Engineer: An arginine on a target helix is hydrogen-bonded by the backbone of our nanobody's CDR3 loop. The target is the signal recognition particle 19 kDa protein from Nitrososphaerota.

Target: MVSLKDYNRQIIWLDYFDSSLSRSQGRRVPKNRTIKNPDLSNLIRAAERLDLKPEGQHAKHPKRFSIQSGYVSIEKIGQKSSVIRKIAKILPIVKGETKNKK

Starting nanobody: QVQLQESGGGLVQAGGSLRLSCAASGSIGPIGFMGWYRQAPGKEREFVAGILSNGSTFYADSVKGRFTISRDNDTVYLQMNSLKPEDTAVYYCAADPDEPSDSLEPNEYWGQGTQVTVSS

Co-folded model of the target and the binder:
Amino acid sequence: MVSLKDYNRQIIWLDYFDSSLSRSQGRRVPKNRTIKNPDLSNLIRAAERLDLKPEGQHAKHPKRFSIQSGYVSIEKIGQKSSVIRKIAKILPIVKGETKNKK
Amino acid sequence: QVQLQESGGGLVQAGGSLRLSCAASGSIGPIGFMGWYRQAPGKEREFVAGILSNGSTFYADSVKGRFTISRDNDTVYLQMNSLKPEDTAVYYCAADPDEPSDSLEPNEYWGQGTQVTVSS
């Protein structure tokens, strides 16, 4: 197994978008840009739709060690804040698409 | 700054078609988003369709199969077929360009809106 440190990649946590979290608990986007119960598959799909070449991992967030979360490692295309805003924009749309597959 | 100019709204009979267009002044960037939202009287603005700079498209369930979003450079189009009276709304073009910023607040630009009225 090869573990690579990639200087051109960024880490995006599910917690950034979670409506149940305070900023001190890991939320990054404003409350009106959050979603309820984000999951890793939706985050991966959002990043894929943006051509960010995501690699997802389930993990406990450093600030909430007892709670299972997840993150994606993505290709560094723009400033992290711009990427977070764009993911926040499309994440609720992508979540709706998941429901439609049923 | 991005400015948006909408056109193509109007009055149409149920079952008819309209084509909306929206031209953006300014660069949208590689992860830019353009799309259409609508607001009917007494209701909240809702998402209709969107397209990313890479060509990926998104549709609300209520319009899937009837509406087609497309893009030519920085102009976005919405082909609306099989229109229903419930499609009556003001349609807003929106753009979320890939602009540098330290803020995580929304960075959105909106057109003035174009009225679409579908009579039964």

Analyst: That is target Arg85, numbering each chain sequentially rather than by an antibody scheme. All structures and binding effects here are computed, not measured.

Engineer: Is the Phe33Leu variant expected to keep, gain or lose binding?

Analyst: Likely to lose it. In CDR1, phenylalanine rests against target Lys89 and Ile90, while leucine reaches only Lys89. The smaller side chain probably leaves that hydrophobic patch less covered.

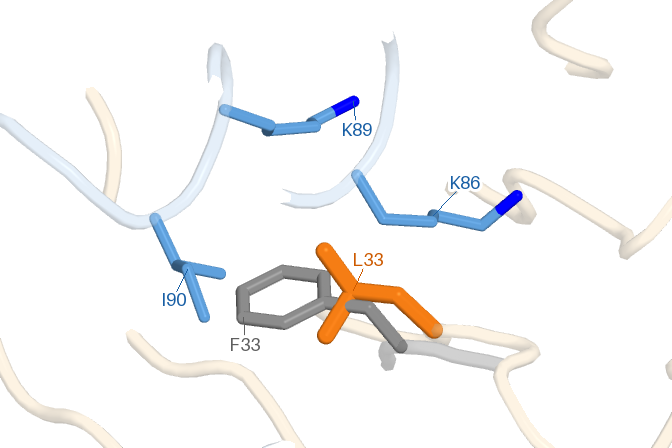
Phe33Leu beside Lys86, Lys89 and Ile90, with the old side chain gray, the new orange and the target blue. Here and below, any dashes link polar atoms that lie close in one sampled model; only those that persist from model to model count as bonds in the text.

Engineer: Could Ile31Phe+Ser56Gln+Leu104Glu cost the binder some grip?

Analyst: Yes, the predicted grip loosens greatly, and no reliable placement emerges. Originally, Ile31 meets target Val83 and Lys86, Ser56 hydrogen-bonds to Arg49, and Leu104 nestles among Arg28, Ser81 and Ile84. Charge beside Ile84 may be costly, but no swap is isolated.

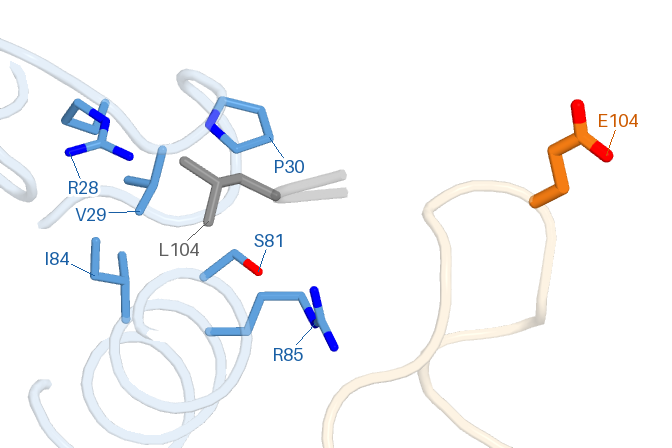
Leu104Glu laid onto the earlier pose, near target Arg28, Ser81 and Ile84.

Engineer: Does Leu52His+Asn54Gly+Glu105Asp strengthen, weaken or preserve binding?

Analyst: Weakens it sharply, by this estimate, leaving the docking uncertain. In CDR2, Leu52 touches target Arg49 and Leu50, and Asn54 bonds to Arg49's backbone; CDR3's Glu105 touches Pro30. Losing the nonpolar leucine or the bonding amide could matter.

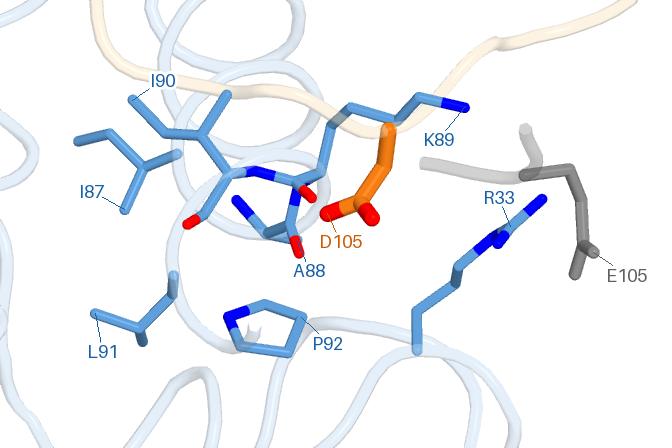
Glu105Asp laid onto the earlier pose, near target Arg33 and Lys89.

Engineer: What is expected of Asp96Asn+Asp98Glu+Ser101Thr?

Analyst: Likely a large loss, with no dependable binding geometry. These CDR3 swaps remove the charge pairing Asp96 with target Lys86, lengthen Asp98 near Ser82, and add branching where Ser101's backbone bonds to Gln79 and Ser81. Their effects cannot be separated.

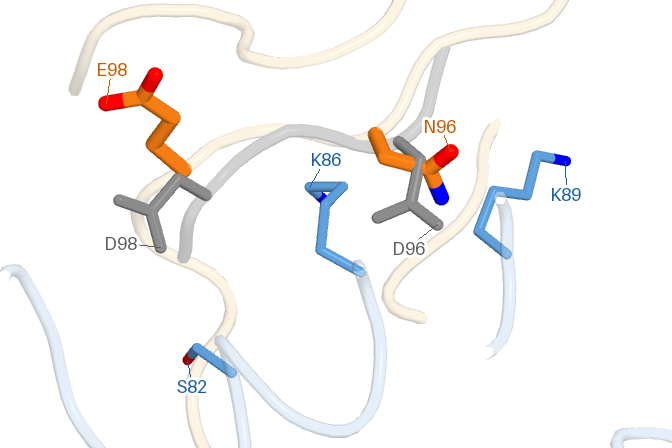
Asp96Asn and Asp98Glu laid onto the earlier pose, near target Ser82, Lys86 and Lys89.

Engineer: Could Gly32Tyr+Ser56Asn+Glu99Pro loosen the grip?

Analyst: No, the predicted grip tightens, making this the best design so far. Where glycine merely grazes target Lys86, Tyr32 lies against Lys86 and Lys89. Asn56 retains serine's bond to Arg49 and adds one to its backbone. Pro99 trades backbone bonds for close contact with Ser82, Arg85 and Lys86. Binder Asp96 also pairs with Lys89, while Ile31 loses its contacts. The swaps share the credit, and all carry forward.

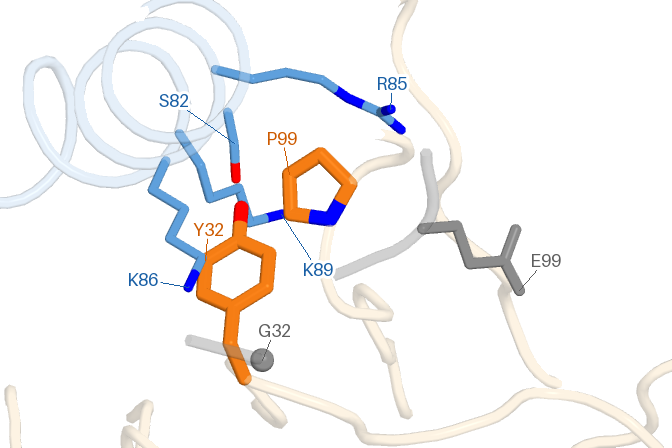
Gly32Tyr and Glu99Pro near target Ser82, Arg85, Lys86 and Lys89, with the old binder laid onto the new pose.

Engineer: What is your estimate for Phe58Tyr+Ser101Asn+Leu104Met?

Analyst: Much weaker predicted binding. Asn101 gains a backbone bond to target Arg85, and Met104 exchanges Arg28 for Pro30 and Arg85. However, Tyr58 loses phenylalanine's contacts with Ile90 and Val94, and neighboring Thr57 releases Arg49. A hydroxyl may suit that greasy patch poorly.

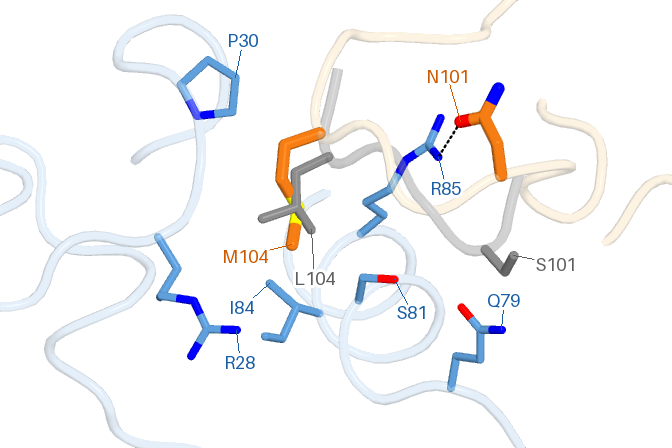
Ser101Asn and Leu104Met near target Pro30, Ser81, Ile84 and Arg85.

Engineer: Should Tyr32Asp+Asn54Glu+Glu105Gln keep, gain or lose binding?

Analyst: Likely to lose a great deal. Asp32 keeps target Lys86 but drops Lys89. Glu54 forms a salt bridge with Lys86, giving up asparagine's bonds to Arg49 and Asp51, while Gln105 loses the backbone bond to Arg85. Adding acids near lysines apparently cannot offset these losses.

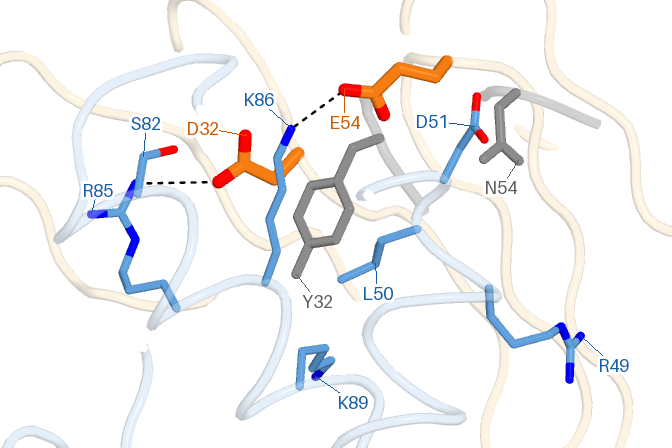
Tyr32Asp and Asn54Glu near target Arg49, Asp51, Lys86 and Lys89.

Engineer: Could Tyr32Ser alone cost some grip?

Analyst: No, the modelled grip stays about as before. Serine still meets target Lys86, though not Lys89, suggesting the ring is dispensable. With no clear gain, Tyr32 stays.

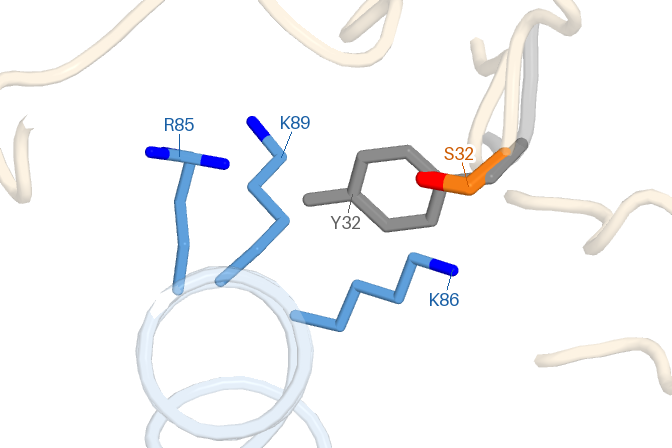
Tyr32Ser beside target Arg85, Lys86 and Lys89.

Engineer: Does Tyr32Gly+Pro99Asp+Asn107Thr strengthen, weaken or preserve binding?

Analyst: Weakens it, by this estimate. Gly32 lets go of both target lysines. Asp99 bonds to Arg85 through its backbone but lacks proline's contacts with Ser82 and Lys86. Position 107 stays peripheral, brushing Arg33 instead of Arg85. Reduced contact around Lys86 may contribute.

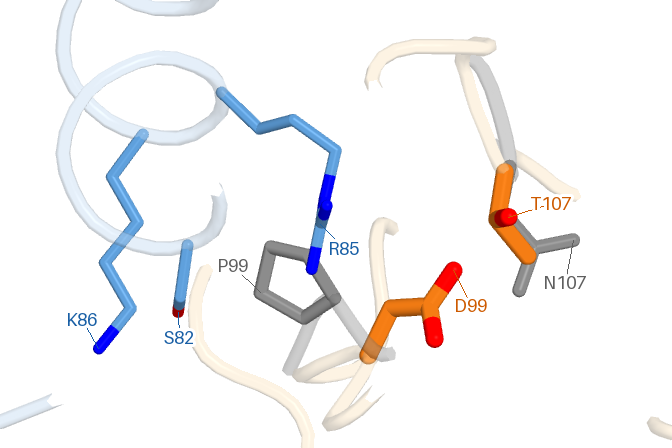
Pro99Asp and Asn107Thr near target Ser82, Arg85 and Lys86.

Engineer: What is expected of Gly29Tyr?

Analyst: Likely to gain binding, and it becomes the best design so far. Neither residue at this CDR1 position holds the target, so direct contact does not explain it. Elsewhere, binder Asp98 gains bonds to target Ser82 and Arg85, and framework Asp61 to Asn100, while Pro99 loses its snug fit. Replacing a flexible glycine may alter how the loops settle.

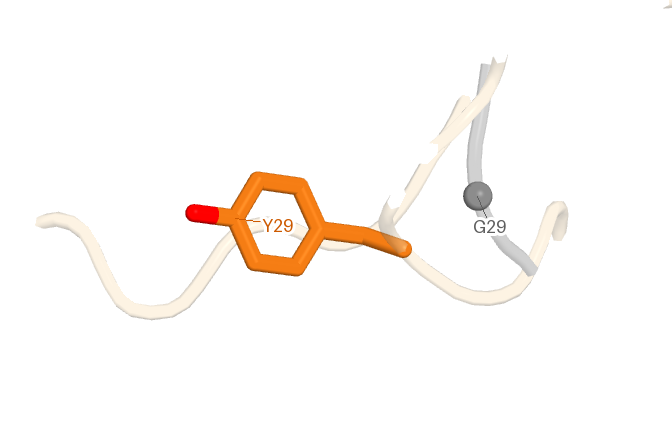
Gly29Tyr, with no target residue close enough to be drawn.

Engineer: Could Tyr32Arg cost some grip?

Analyst: Yes, the predicted grip loosens drastically, and the complex has no trustworthy arrangement. Tyrosine lies against target Lys86 and Lys89, which probably repel arginine. Since serine is tolerated, losing the ring is an unlikely cause.

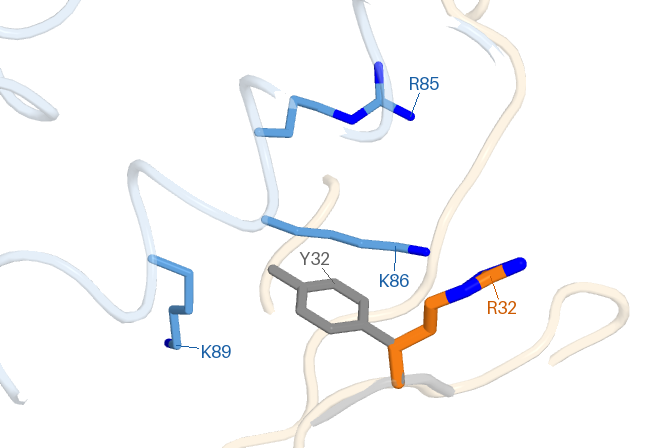
Tyr32Arg laid onto the earlier pose, near target Arg85, Lys86 and Lys89.

Engineer: What is your estimate for Pro100Asp?

Analyst: Binding is predicted to be preserved. CDR3's proline only skims target Gln79, whereas aspartate hydrogen-bonds to it. Such an edge bond may do little more than replace water. Pro100 stays.

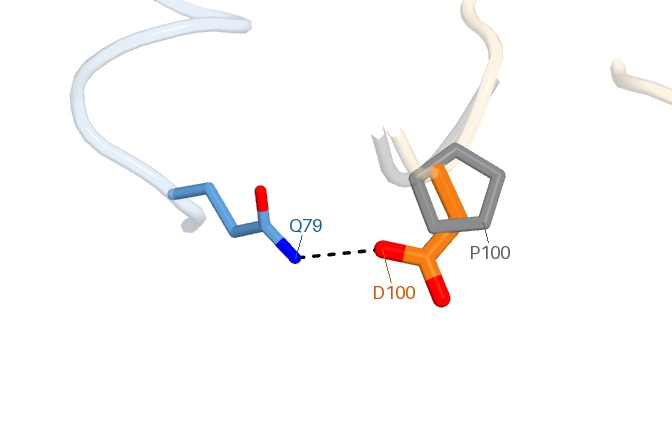
Pro100Asp beside target Gln79.

Engineer: Should Asp96Glu keep, gain or lose binding?

Analyst: Likely to keep it. The longer acid pairs with target Arg33 instead of Lys89, seemingly an even exchange of salt bridges. Asp96 remains.

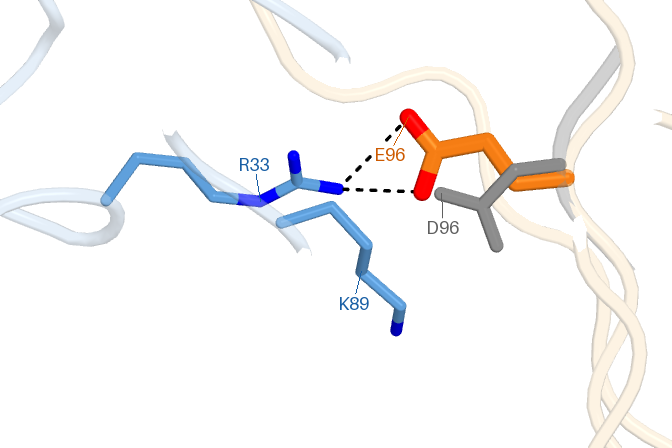
Asp96Glu near target Arg33 and Lys89.

Engineer: Could Asp96Gln+Ser101Gln+Leu104Glu loosen the grip?

Analyst: Yes, severely in the prediction, and the binder shifts. Gln96 touches target Lys89 without the salt bridge, Gln101 bonds to Ser81 but no longer Arg85, and Glu104 abandons leucine's niche. Nearby CDR3 contacts with Pro30 and Arg33 also disappear, suggesting the swaps together dislodge the loop.

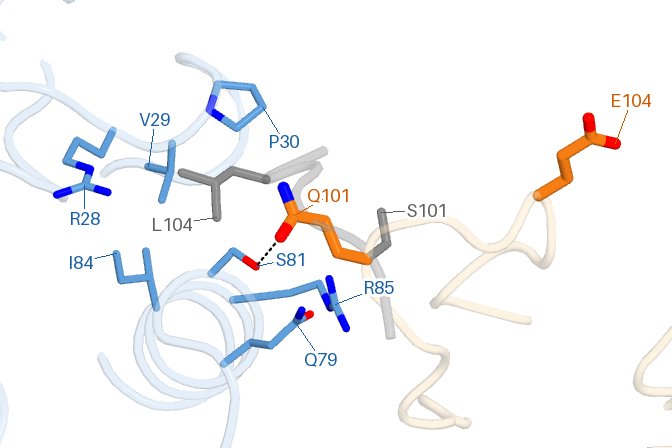
Ser101Gln and Leu104Glu near target Arg28, Ser81, Ile84 and Arg85.

Engineer: Does Asp102Tyr strengthen, weaken or preserve binding?

Analyst: Preserves it, by this estimate. Aspartate's hydrogen bond to target Gln79 gives way to glancing contact with Gln79 and Ser81, again suggesting that edge matters little. The swap is not carried forward.

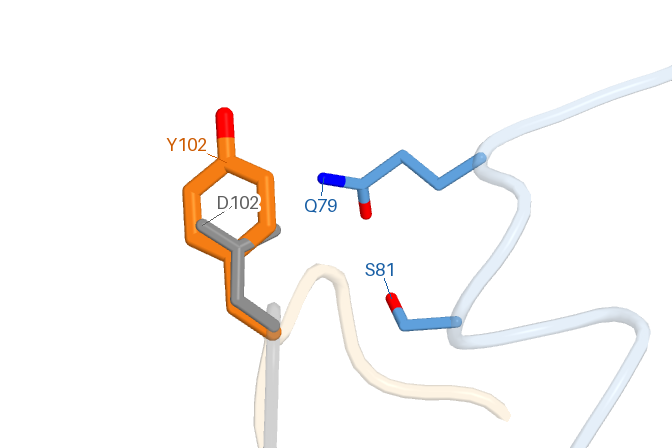
Asp102Tyr beside target Gln79 and Ser81.

Engineer: What is expected of Tyr32Arg+Phe58Glu+Asp98Gly?

Analyst: Likely a large loss, without a credible docked structure. Arg32 is already damaging alone. The others put charge where Phe58 covers target Ile90 and Ile93, and remove Asp98's salt bridges to Arg85 and Lys86, but their own costs are unknown.

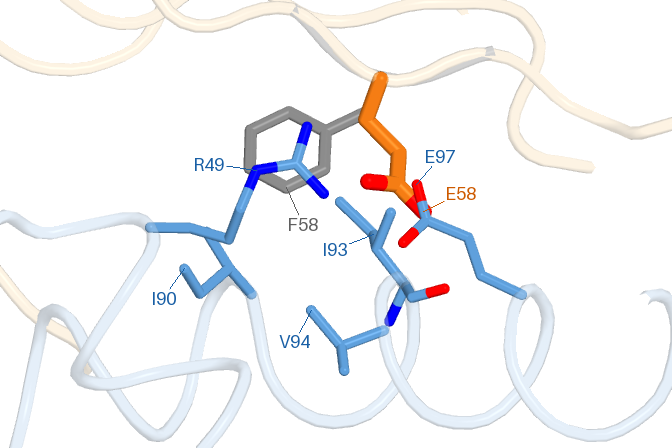
Phe58Glu laid onto the earlier pose, near target Arg49, Ile90 and Ile93.

Engineer: Could Phe33Gln+Ser103Trp+Leu104Gln cost some grip?

Analyst: Yes, the predicted grip is far looser, and the binder's position is unresolved. Polar glutamines replace Phe33, against target Ile90 and Ile93, and Leu104, against Ile84. Tryptophan may also crowd the spot where Ser103's backbone bonds to Arg85. Any of these could contribute.

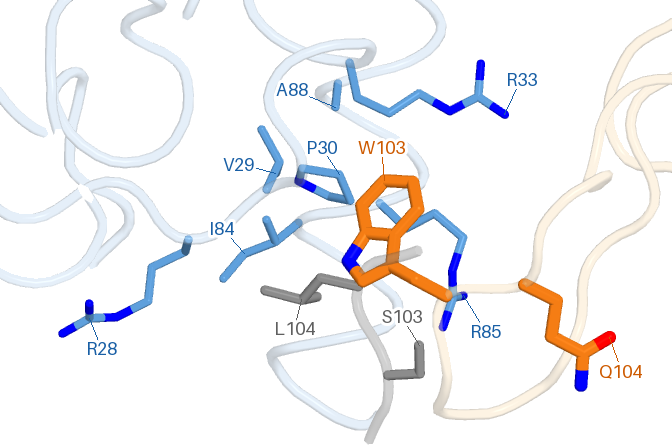
Ser103Trp and Leu104Gln laid onto the earlier pose, near target Arg28, Ile84 and Arg85.

Engineer: Which design is best overall?

Analyst: Gly29Tyr+Gly32Tyr+Ser56Asn+Glu99Pro, with a confidently modelled interface and far better predicted binding than the start.

Final nanobody: QVQLQESGGGLVQAGGSLRLSCAASGSIYPIYFMGWYRQAPGKEREFVAGILSNGNTFYADSVKGRFTISRDNDTVYLQMNSLKPEDTAVYYCAADPDPPSDSLEPNEYWGQGTQVTVSS

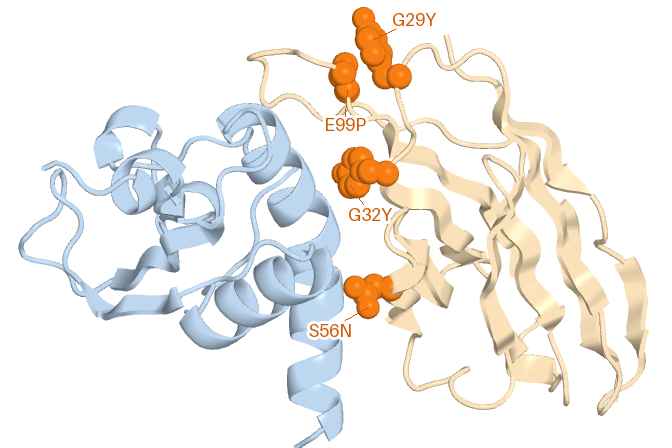
The final complex, target pale blue and binder pale orange, with side chains that differ from the start as orange spheres.

Engineer: What does this target want from a binder?

Analyst: The predictions favor nonpolar cover for target Ile90 and Ile93, from binder Phe33 and Phe58, and for Ile84, from Leu104. Around these, they favor acids at binder 96, 98 and 108 facing target Arg33, Arg85, Lys86 and Lys89, CDR3 backbone bonds to Arg85, and asparagines at 54 and 56 bonding to Arg49's backbone. Binder 32 accepts neutral tyrosine or serine, tyrosine at 29 helps indirectly, and 100 and 102 tolerate change.

The clearest things to avoid are arginine at 32 and shrinking Phe33 to leucine. Making 58 or 104 more polar, or neutralizing 96, also looks unfavorable, though that evidence comes only from combined swaps.